Side-chain replacements in a nanobody against a cupin protein

The target is an (S)-ureidoglycine aminohydrolase cupin domain-containing protein from Chloroflexota.

Target sequence: MSNQDGLIRSIDPHSAVLDSWPITERDILQGTPAASGKVLWQSDNQCLLNGVWSCTPGSFEFDFTWDETIYFINGRVEISDESGHSQIYNGGDYIHITKGTKTVWKVKQKILKVFYIRSDDPVVF

Starting nanobody, numbered sequentially along the chain: QVQLVESGGGLVQAEGSLRLSCLVSGDISNVLGIGWYRQAPGKQREFVARIKSDGSIDYADSVRGRFTISKDNSKKTLYLQMGSLQPEDTAVYYCRLIASGAYWGQGTQVTVSS

Structure prediction before any mutation:
């Protein structure tokens, strides 16, 4: 559910209908993670955007070509970076992933998150 | 303390062949995948090929049919057989292991002359 009525926009992440944003099969490492999401707002030049994202359990690679700030509403995921260091994140965690970070996501329990993306290039889903 | 050491790079003429090796050492558990990436000058590192934990293999479209990934578990070695090489294949080739952690090797240079 999104709010389209002018200068204030809103979405209820718990009840919003999310669109399928499939993970490229080549990037999937284990399981059948299914991602979905919805953009709340995107700037005119398409370089800034925020929204909601959800993903079922499984493991995949994701290379961040943008900066992304994430608040995890619920779920459990282990995220590793290029150095091999990893950390588990749960609902309530608030993180930032810098452009250029090559990550591995191991979703343990279905994730629901809100995100904000800053990109040097237009972002199209 | 996982270590990945690539070898087999070099200079080769177009249409030639090379075989890259990646020796894996250290404490390895819960392997999800092992593969090759490459980085050409001025470009971002890109996926080349991977063997997943279920044995399935993926290739980048640009190398499918020309490159073959394989491994020898007894030697703890990953291979990339590269055929029909073109100047566009010139890059530093990196081994990558995804297990309990995610690891890169130091890379090996492949240069394809026209």
């Amino acid at each position: 559910m999104s709010n389209q009525d002018g200068l204030i926009r809103s979405i209820d992440p718990h009840s919003a209908v999310l669109d399928s944003w499939p993970i490229t099969e080549r990037d999937i490492l284990q399981g059948t993670p299914a991602a979905s999401g919805k953009v709340l707002w995107q700037s005119d030049n398409q370089c800034l955007l925020n929204g909601v994202w959800s993903c079922t359990p499984g493991s995949f690679e994701f290379d961040f070509t943008w900066d992304e700030t994430i608040y995890f509403i619920n779920g459990r995921v282990e995220i590793s970076d290029e150095s091999g260091h990893s950390q588990i994140y749960n609902g309530g965690d608030y993180i930032h992933i810098t452009k250029g970070t090559k990550t591995v996501w191991k979703v343990k329990q279905k994730i629901l998150k809100v995100f904000y993306i800053r990109s040097d290039d237009p972002v199209v889903f | 303390q996982v270590q990945l050491v690539e070898s087999g790079g070099g200079l080769v003429q177009a249409e030639g062949s090379l075989r890259l090796s990646c020796l894996v050492s250290g404490d390895i558990s819960n392997v999800l995948g092992i593969g090759w990436y490459r980085q050409a000058p001025g470009k971002q590192r890109e996926f080349v090929a991977r063997i997943k934990s279920d044995g399935s293999i993926d290739y980048a479209d640009s190398v499918r049919g020309r490159f073959t990934i394989s491994k020898d578990n007894s030697k703890k070695t990953l291979y990339l057989q590269m055929g029909s090489l073109q100047p566009e294949d010139t890059a530093v080739y990196y081994c990558r292991l995804i297990a309990s952690g995610a690891y890169w090797g130091q890379g090996t240079q492949v240069t394809v002359s026209s």

All structures and binding changes here are computational predictions, not measurements.

Problem. In the binder, Ser100 in CDR3 makes a backbone hydrogen bond to target Lys106, while Ile34 in CDR1 has no lasting contact. If I introduce Ile34Val/Ser100Asp, does predicted binding go down?

Solution. No, it goes up, and this variant becomes the baseline. Contacts at both positions are unchanged. Aspartate may complement the lysine's positive charge, but neither replacement is tested alone.

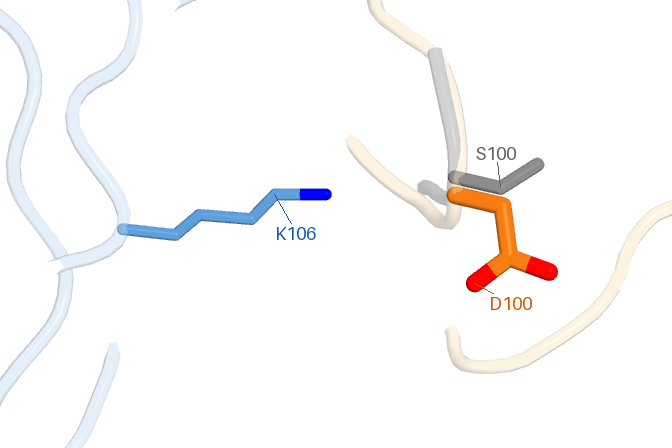
Ser100Asp beside target Lys106, with the old side chain gray, the new one orange and target residues blue. The close-ups each come from a single predicted structure, whose polar contacts are dashed; the discussion ignores those that don't recur across predictions.

Problem. Binder Ile98 in CDR3 rests against target Leu29, Glu61 and Val104. Is the Ile98Leu variant predicted to be a stronger binder?

Solution. No, far weaker, so Ile98 stays. No reliable binding arrangement emerges. Leucine is equally large but branches differently, suggesting that shape matters here.

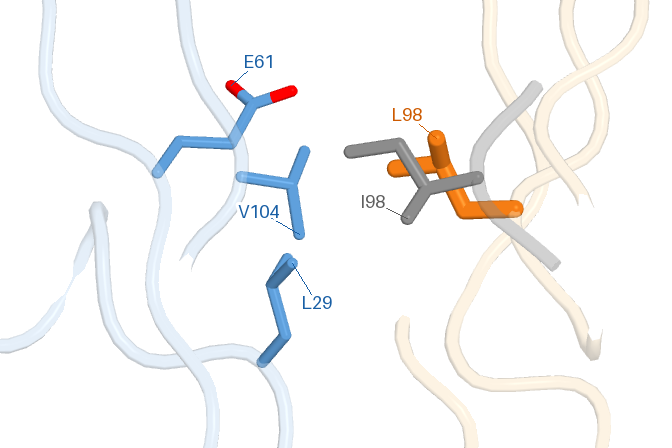
Ile98Leu with target Leu29, Glu61 and Val104.

Problem. Binder Leu32 in CDR1 lies against target Leu29 and Gln30, and binder Asp58 in CDR2 against target Arg26. What's the verdict on Leu32Tyr/Asp58Glu?

Solution. Unfavourable, with much weaker predicted binding, and the baseline stands. The nanobody finds no convincing placement. Either larger side chain might crowd the interface.

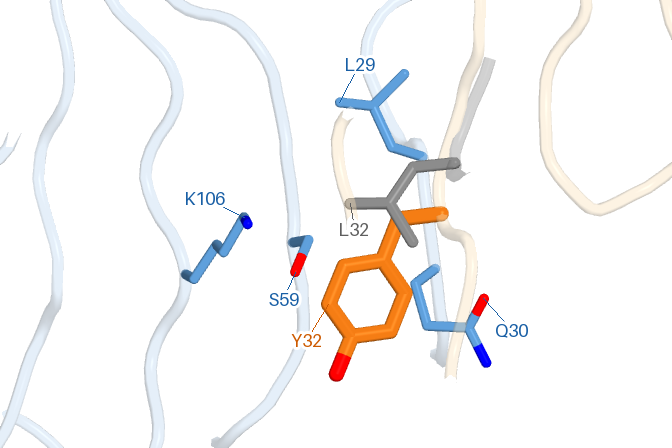
Leu32Tyr with target Leu29, Gln30, Ser59 and Lys106.

Problem. Binder Ala102 in CDR3 hydrogen-bonds to target Gly84, backbone to backbone. Is Ala102Ile a help, a hindrance or neither?

Solution. A help to predicted binding, and it is kept. Isoleucine meets target Ser80, Asp81, Glu82 and Val104, probably covering surface that alanine cannot reach. Target Glu82 also gains a salt bridge with binder Arg96 and a hydrogen bond with binder Trp104.

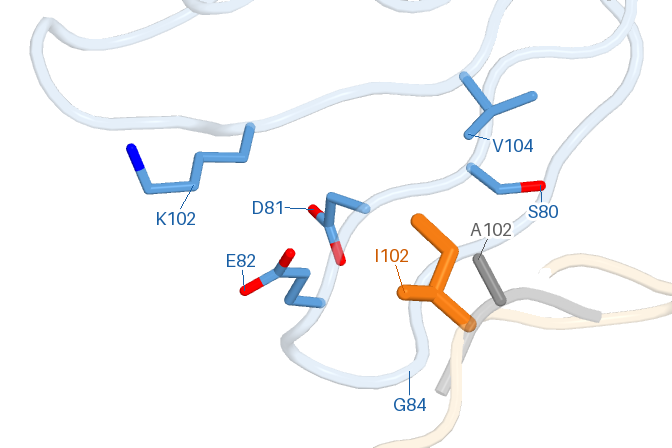
Ala102Ile with target Ser80, Asp81, Glu82, Gly84 and Val104.

Problem. Binder Ile28 in CDR1 and Gly101 in CDR3 make no consistent contact with the target. In what direction, if any, would Ile28Thr/Gly101Leu move predicted binding?

Solution. Upward, and both join the baseline. Leu101 brushes target Gly84, His85 and Ser86, although binder Trp104 loses its hydrogen bond. The light contact may help, but this variant cannot separate the two replacements.

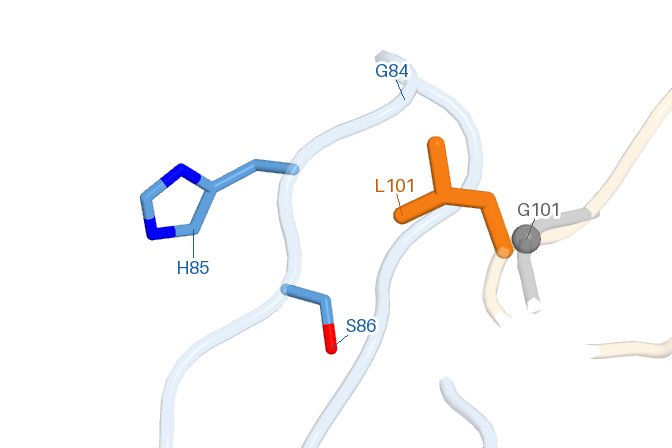
Gly101Leu with target Gly84, His85 and Ser86.

Problem. Binder Ile98 still sits against target Leu29, Glu61 and Val104. If I introduce Ile98Leu into this newer baseline, does predicted binding go down?

Solution. Yes, it drops sharply, and Ile98 is retained. Again no dependable complex emerges, so the nearby CDR3 replacements apparently do not relax the shape requirement.

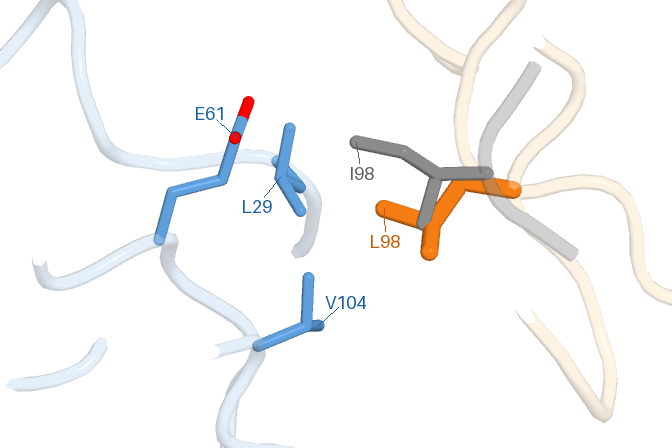
Ile98Leu beside target Leu29, Glu61 and Val104.

Problem. At that same contact with target Leu29, Glu61 and Val104, is the Ile98Thr variant a stronger binder?

Solution. No, it is predicted to be far weaker and is discarded. Its placement is uncertain. Threonine branches like isoleucine but is smaller and polar, so the site probably needs nonpolar bulk as well as shape.

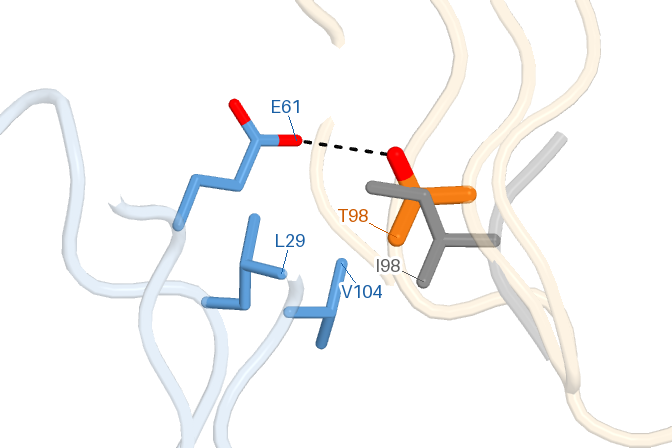
Ile98Thr with target Leu29, Glu61 and Val104.

Problem. Binder Ser53 in CDR2 grazes target Leu29 and Gln30, while binder Ile102 leans on target Asp81, Glu82 and Val104. What's the verdict on Ser53Ala/Ile102Phe?

Solution. Unfavourable: predicted binding falls steeply, and neither is kept. There is no trustworthy structure to inspect. Phenylalanine may be too bulky, though losing the serine hydroxyl could also matter.

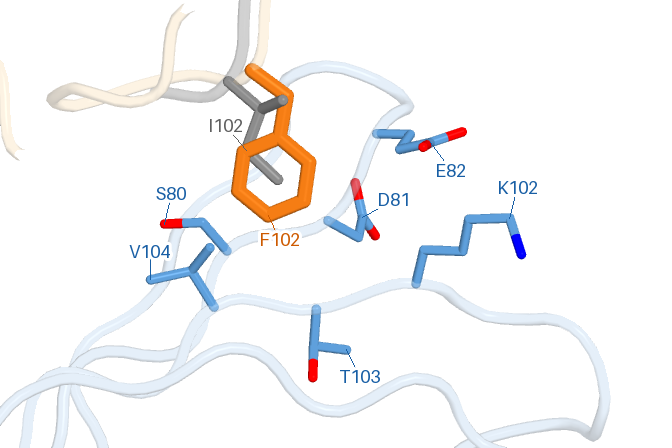
Ile102Phe with target Asp81, Glu82, Val104 and their neighbours.

Problem. Binder Arg50 in CDR2 forms a salt bridge with target Glu61, hydrogen-bonds to the target's Arg26 backbone and contacts its Leu29. Binder Ile102 sits as before. Is Arg50His/Ile102His a help, a hindrance or neither?

Solution. A major hindrance to predicted binding, leaving the baseline unchanged. The complex cannot be modelled reliably. A polar ring may substitute poorly for isoleucine, but either histidine could be responsible.

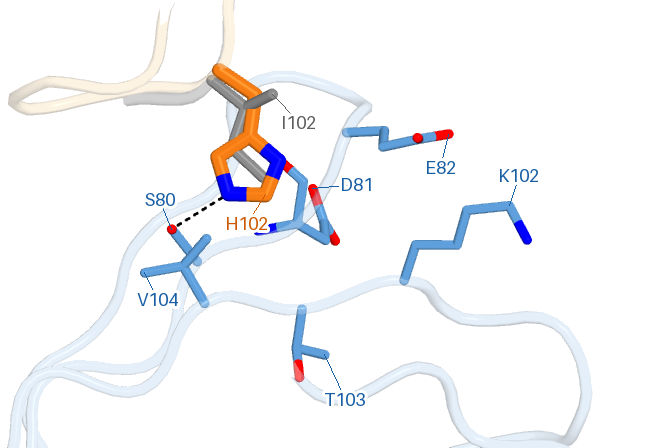
Ile102His with target Asp81, Glu82, Val104 and their neighbours.

Problem. Binder Ala99 in CDR3 makes a backbone hydrogen bond to target Lys106, and binder Leu101 skims target Gly84, His85 and Ser86. Which way, if any, would Ala99Ile/Leu101Glu move predicted binding?

Solution. Steeply downward, so both are dropped. No clear binding mode emerges. Bulk at 99 might distort the loop, or glutamate might be repelled by the target's acidic Asp81 and Glu82.

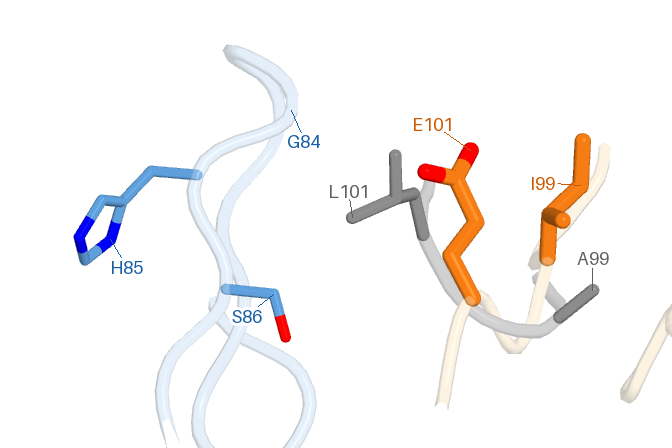
Ala99Ile/Leu101Glu with target Gly84, His85 and Ser86.

Problem. Binder Leu101 only just reaches target Gly84, His85 and Ser86. If I revert it with Leu101Gly, does predicted binding go down?

Solution. Yes, it drops, and leucine stays. Glycine loses those contacts and merely grazes target Lys106. Because binder Thr28 remains, this comparison isolates a benefit from leucine, perhaps through light packing or loop shape.

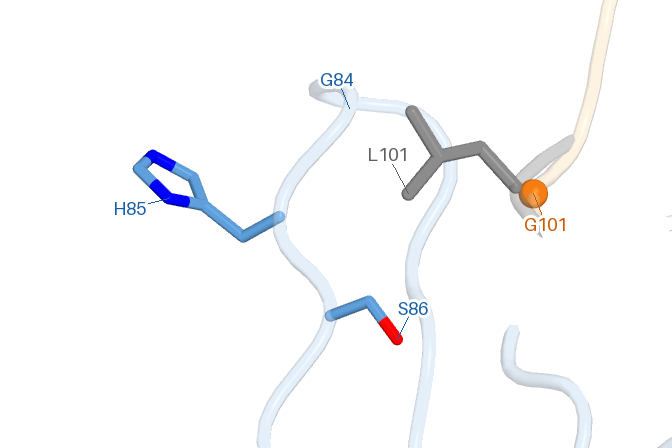
Leu101Gly with target Gly84, His85 and Ser86.

Problem. Binder Ile102 contacts target Asp81, Glu82 and Val104. Is the Ile102Leu variant a stronger binder?

Solution. No, it is predicted to be much weaker, so isoleucine stays. Leucine trades target Glu82 for Ser80, while binder Tyr37 and Trp104 gain hydrogen bonds to target Glu61 and Glu82, respectively. These contacts do not explain so large a loss.

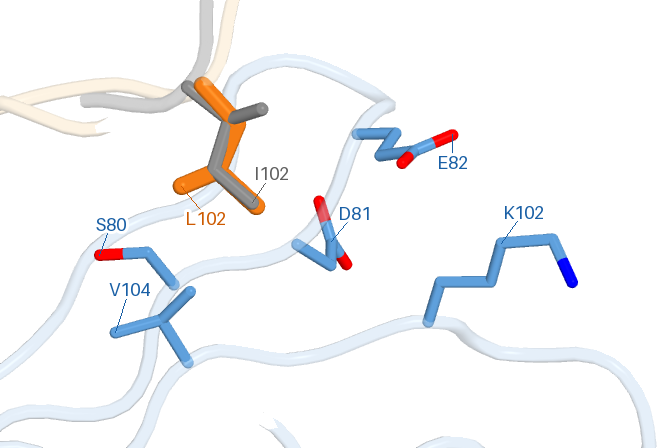
Ile102Leu with target Ser80, Asp81, Glu82 and Val104.

Problem. Binder Arg50 still engages the target's Glu61, Leu29 and Arg26 backbone. What's the verdict on Arg50Ile?

Solution. Favourable: predicted binding improves, and Ile50 enters the baseline. It makes only faint contact with target Leu29 and Glu61. However, target Arg26 gains a salt bridge with binder Asp58 and a hydrogen bond with the binder's Tyr59 backbone, despite now lying near binder Arg64. Removing the positive charge at 50 plausibly lets the target's arginine settle against these partners.

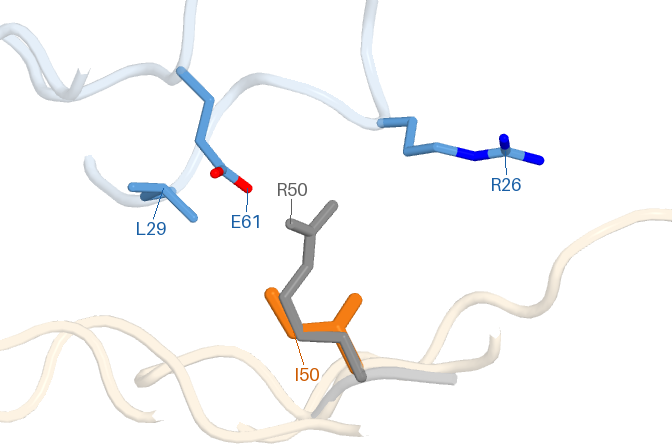
Arg50Ile with target Arg26, Leu29 and Glu61.

Problem. Binder Gly33 in CDR1 has no persistent contact, and binder Ala99 bonds through its backbone to target Lys106. Is Gly33Ala/Ala99Gly a help, a hindrance or neither?

Solution. A predicted help, and both are carried forward. Ala33 lightly touches target Leu29, and Gly99 preserves the backbone bond. Target Glu82 regains its hydrogen bond with binder Trp104 but loses its salt bridge with binder Arg96. The loops may fit better, though credit cannot be divided.

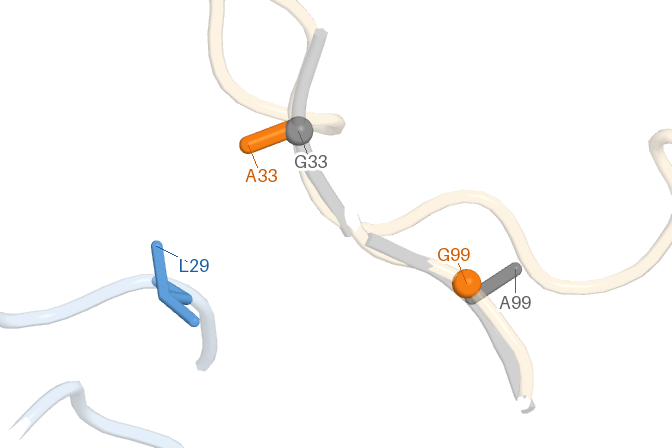
Gly33Ala/Ala99Gly with target Leu29.

Problem. Binder Lys52 in CDR2 hydrogen-bonds to the target backbone at Glu25, Arg26 and Ile28, and also rests on that isoleucine. In what direction, if any, would Lys52Tyr move predicted binding?

Solution. Downward, so lysine stays. Tyrosine contacts target Leu29 but keeps only the bond to Arg26. Binder Asp58 loses its packing on that arginine, although binder Arg96 again pairs with target Glu82. Lysine's ammonium group probably serves clustered backbone carbonyls better than a hydroxyl can.

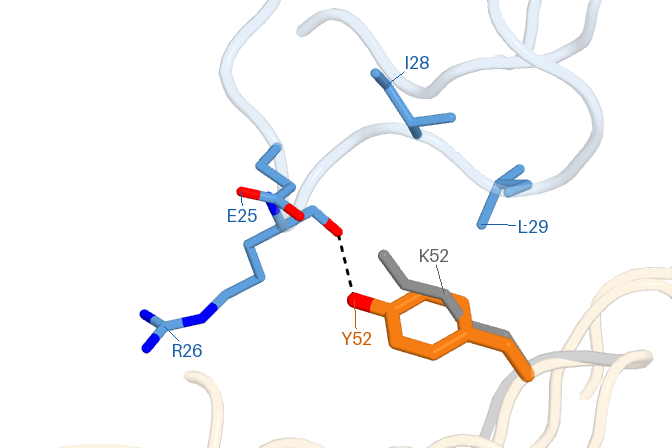
Lys52Tyr with target Glu25, Arg26, Ile28 and Leu29.

Problem. Binder Tyr59 in CDR2 bonds through its backbone to target Arg26, and binder Leu101 brushes target Gly84, His85 and Ser86. If I introduce Tyr59Ser/Leu101Ile, does predicted binding go down?

Solution. Yes, it drops, and the baseline holds. Ser59 keeps the backbone bond and Ile101 presses on target Gly84, but binder Trp104 loses its hydrogen bond to target Glu82. That loss may contribute, with either replacement as the cause.

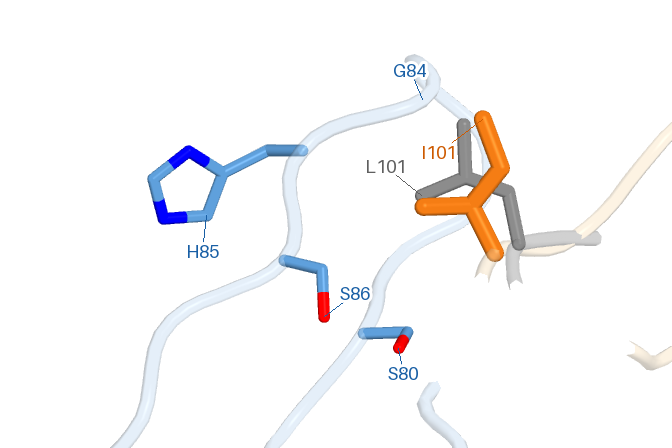
Leu101Ile with target Ser80, Gly84, His85 and Ser86.

Problem. Binder Arg96 in CDR3 forms a salt bridge with target Glu61, and binder Leu101 has the same light contacts. Is the Arg96His/Leu101Tyr variant a stronger binder?

Solution. No, its predicted binding is far weaker, and it is set aside. His96 scarcely reaches Glu61. Tyr101 lies against target Gly84 and Ser86, and binder Arg45 gains a salt bridge with target Glu82. Losing the bridge to Glu61 plausibly outweighs such gains, though tyrosine may share the blame.

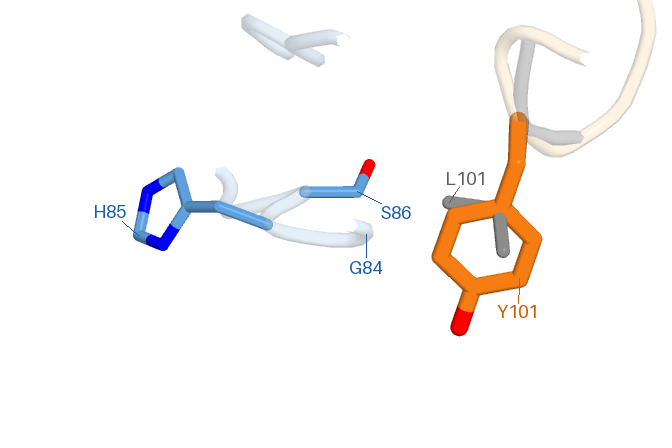
Leu101Tyr with target Gly84, His85 and Ser86.

Problem. Binder Val34 has no lasting contact, and binder Ile50 grazes target Leu29 and Glu61. What's the verdict on Val34Leu/Ile50Arg?

Solution. Unfavourable, with weaker predicted binding, so neither is adopted. Leu34 adds no contact. Arg50 recovers its bonds to target Glu61 and the Arg26 backbone but brings like charge near that arginine, which loses its bonds to binder Asp58 and Tyr59. This supports repulsion as the reason, although Leu34 could contribute.

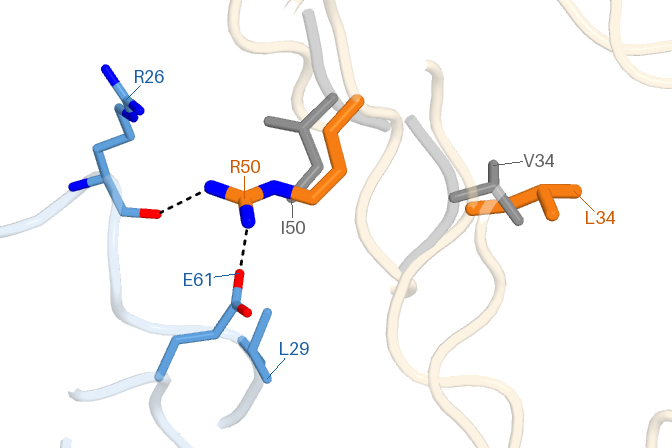
Val34Leu/Ile50Arg with target Arg26, Leu29 and Glu61.

Problem. Binder Ile50 skims target Leu29 and Glu61, and binder Arg96 pairs with that glutamate. Is Ile50Val/Arg96Ile a help, a hindrance or neither?

Solution. A severe hindrance to predicted binding, and the baseline remains. Val50 grazes target Leu29, Ile96 meets target Val104, and the nanobody shifts. Despite new contacts elsewhere, binder Leu32 leaves target Leu29 and Lys106, and binder Phe47 leaves target Arg26. The lost salt bridge may be an anchor, although Arg96 is never replaced alone.

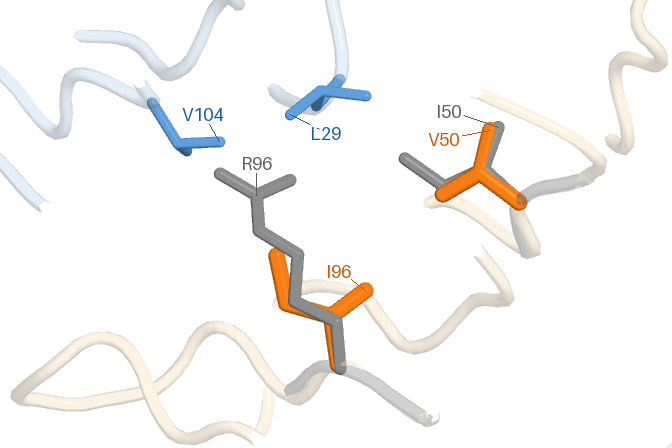
Ile50Val/Arg96Ile with target Leu29 and Val104, the old binder overlaid on the new pose.

The best design carries Ile28Thr/Gly33Ala/Ile34Val/Arg50Ile/Ala99Gly/Ser100Asp/Gly101Leu/Ala102Ile. It has a confidently modelled interface and is predicted to bind far better than the starting nanobody.

Final sequence: QVQLVESGGGLVQAEGSLRLSCLVSGDTSNVLAVGWYRQAPGKQREFVAIIKSDGSIDYADSVRGRFTISKDNSKKTLYLQMGSLQPEDTAVYYCRLIGDLIYWGQGTQVTVSS

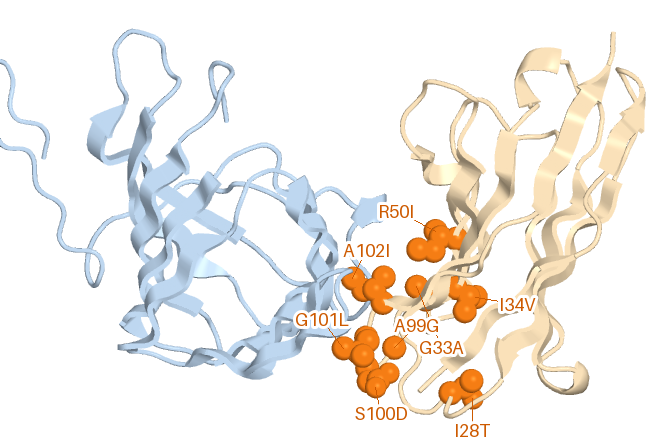
The final complex, with the target pale blue, the binder pale orange and side chains that differ from the start as orange spheres.

The predictions favour closely fitted nonpolar side chains in the binder's CDR3: Ile98 against target Leu29, Glu61 and Val104, and Ile102 against target Asp81, Glu82 and Val104. Even leucine substitutes poorly at either position. At binder position 101, leucine beats glycine, while a small residue at 99 appears to suit the backbone bond to target Lys106. Binder Leu32, Phe47 and Trp104 add packing against target Leu29, Arg26 and Glu82, respectively.

They also favour well-placed charges: binder Lys52 at the target backbone around Glu25 to Ile28, binder Asp58 beside target Arg26, and probably binder Arg96 opposite target Glu61. At binder position 50, isoleucine is preferred to arginine, even at the cost of a salt bridge. The predictions argue against threonine at 98 and tyrosine at 52 and, less certainly because they come in paired replacements, against rings at 32 or 102 and bulk at 99.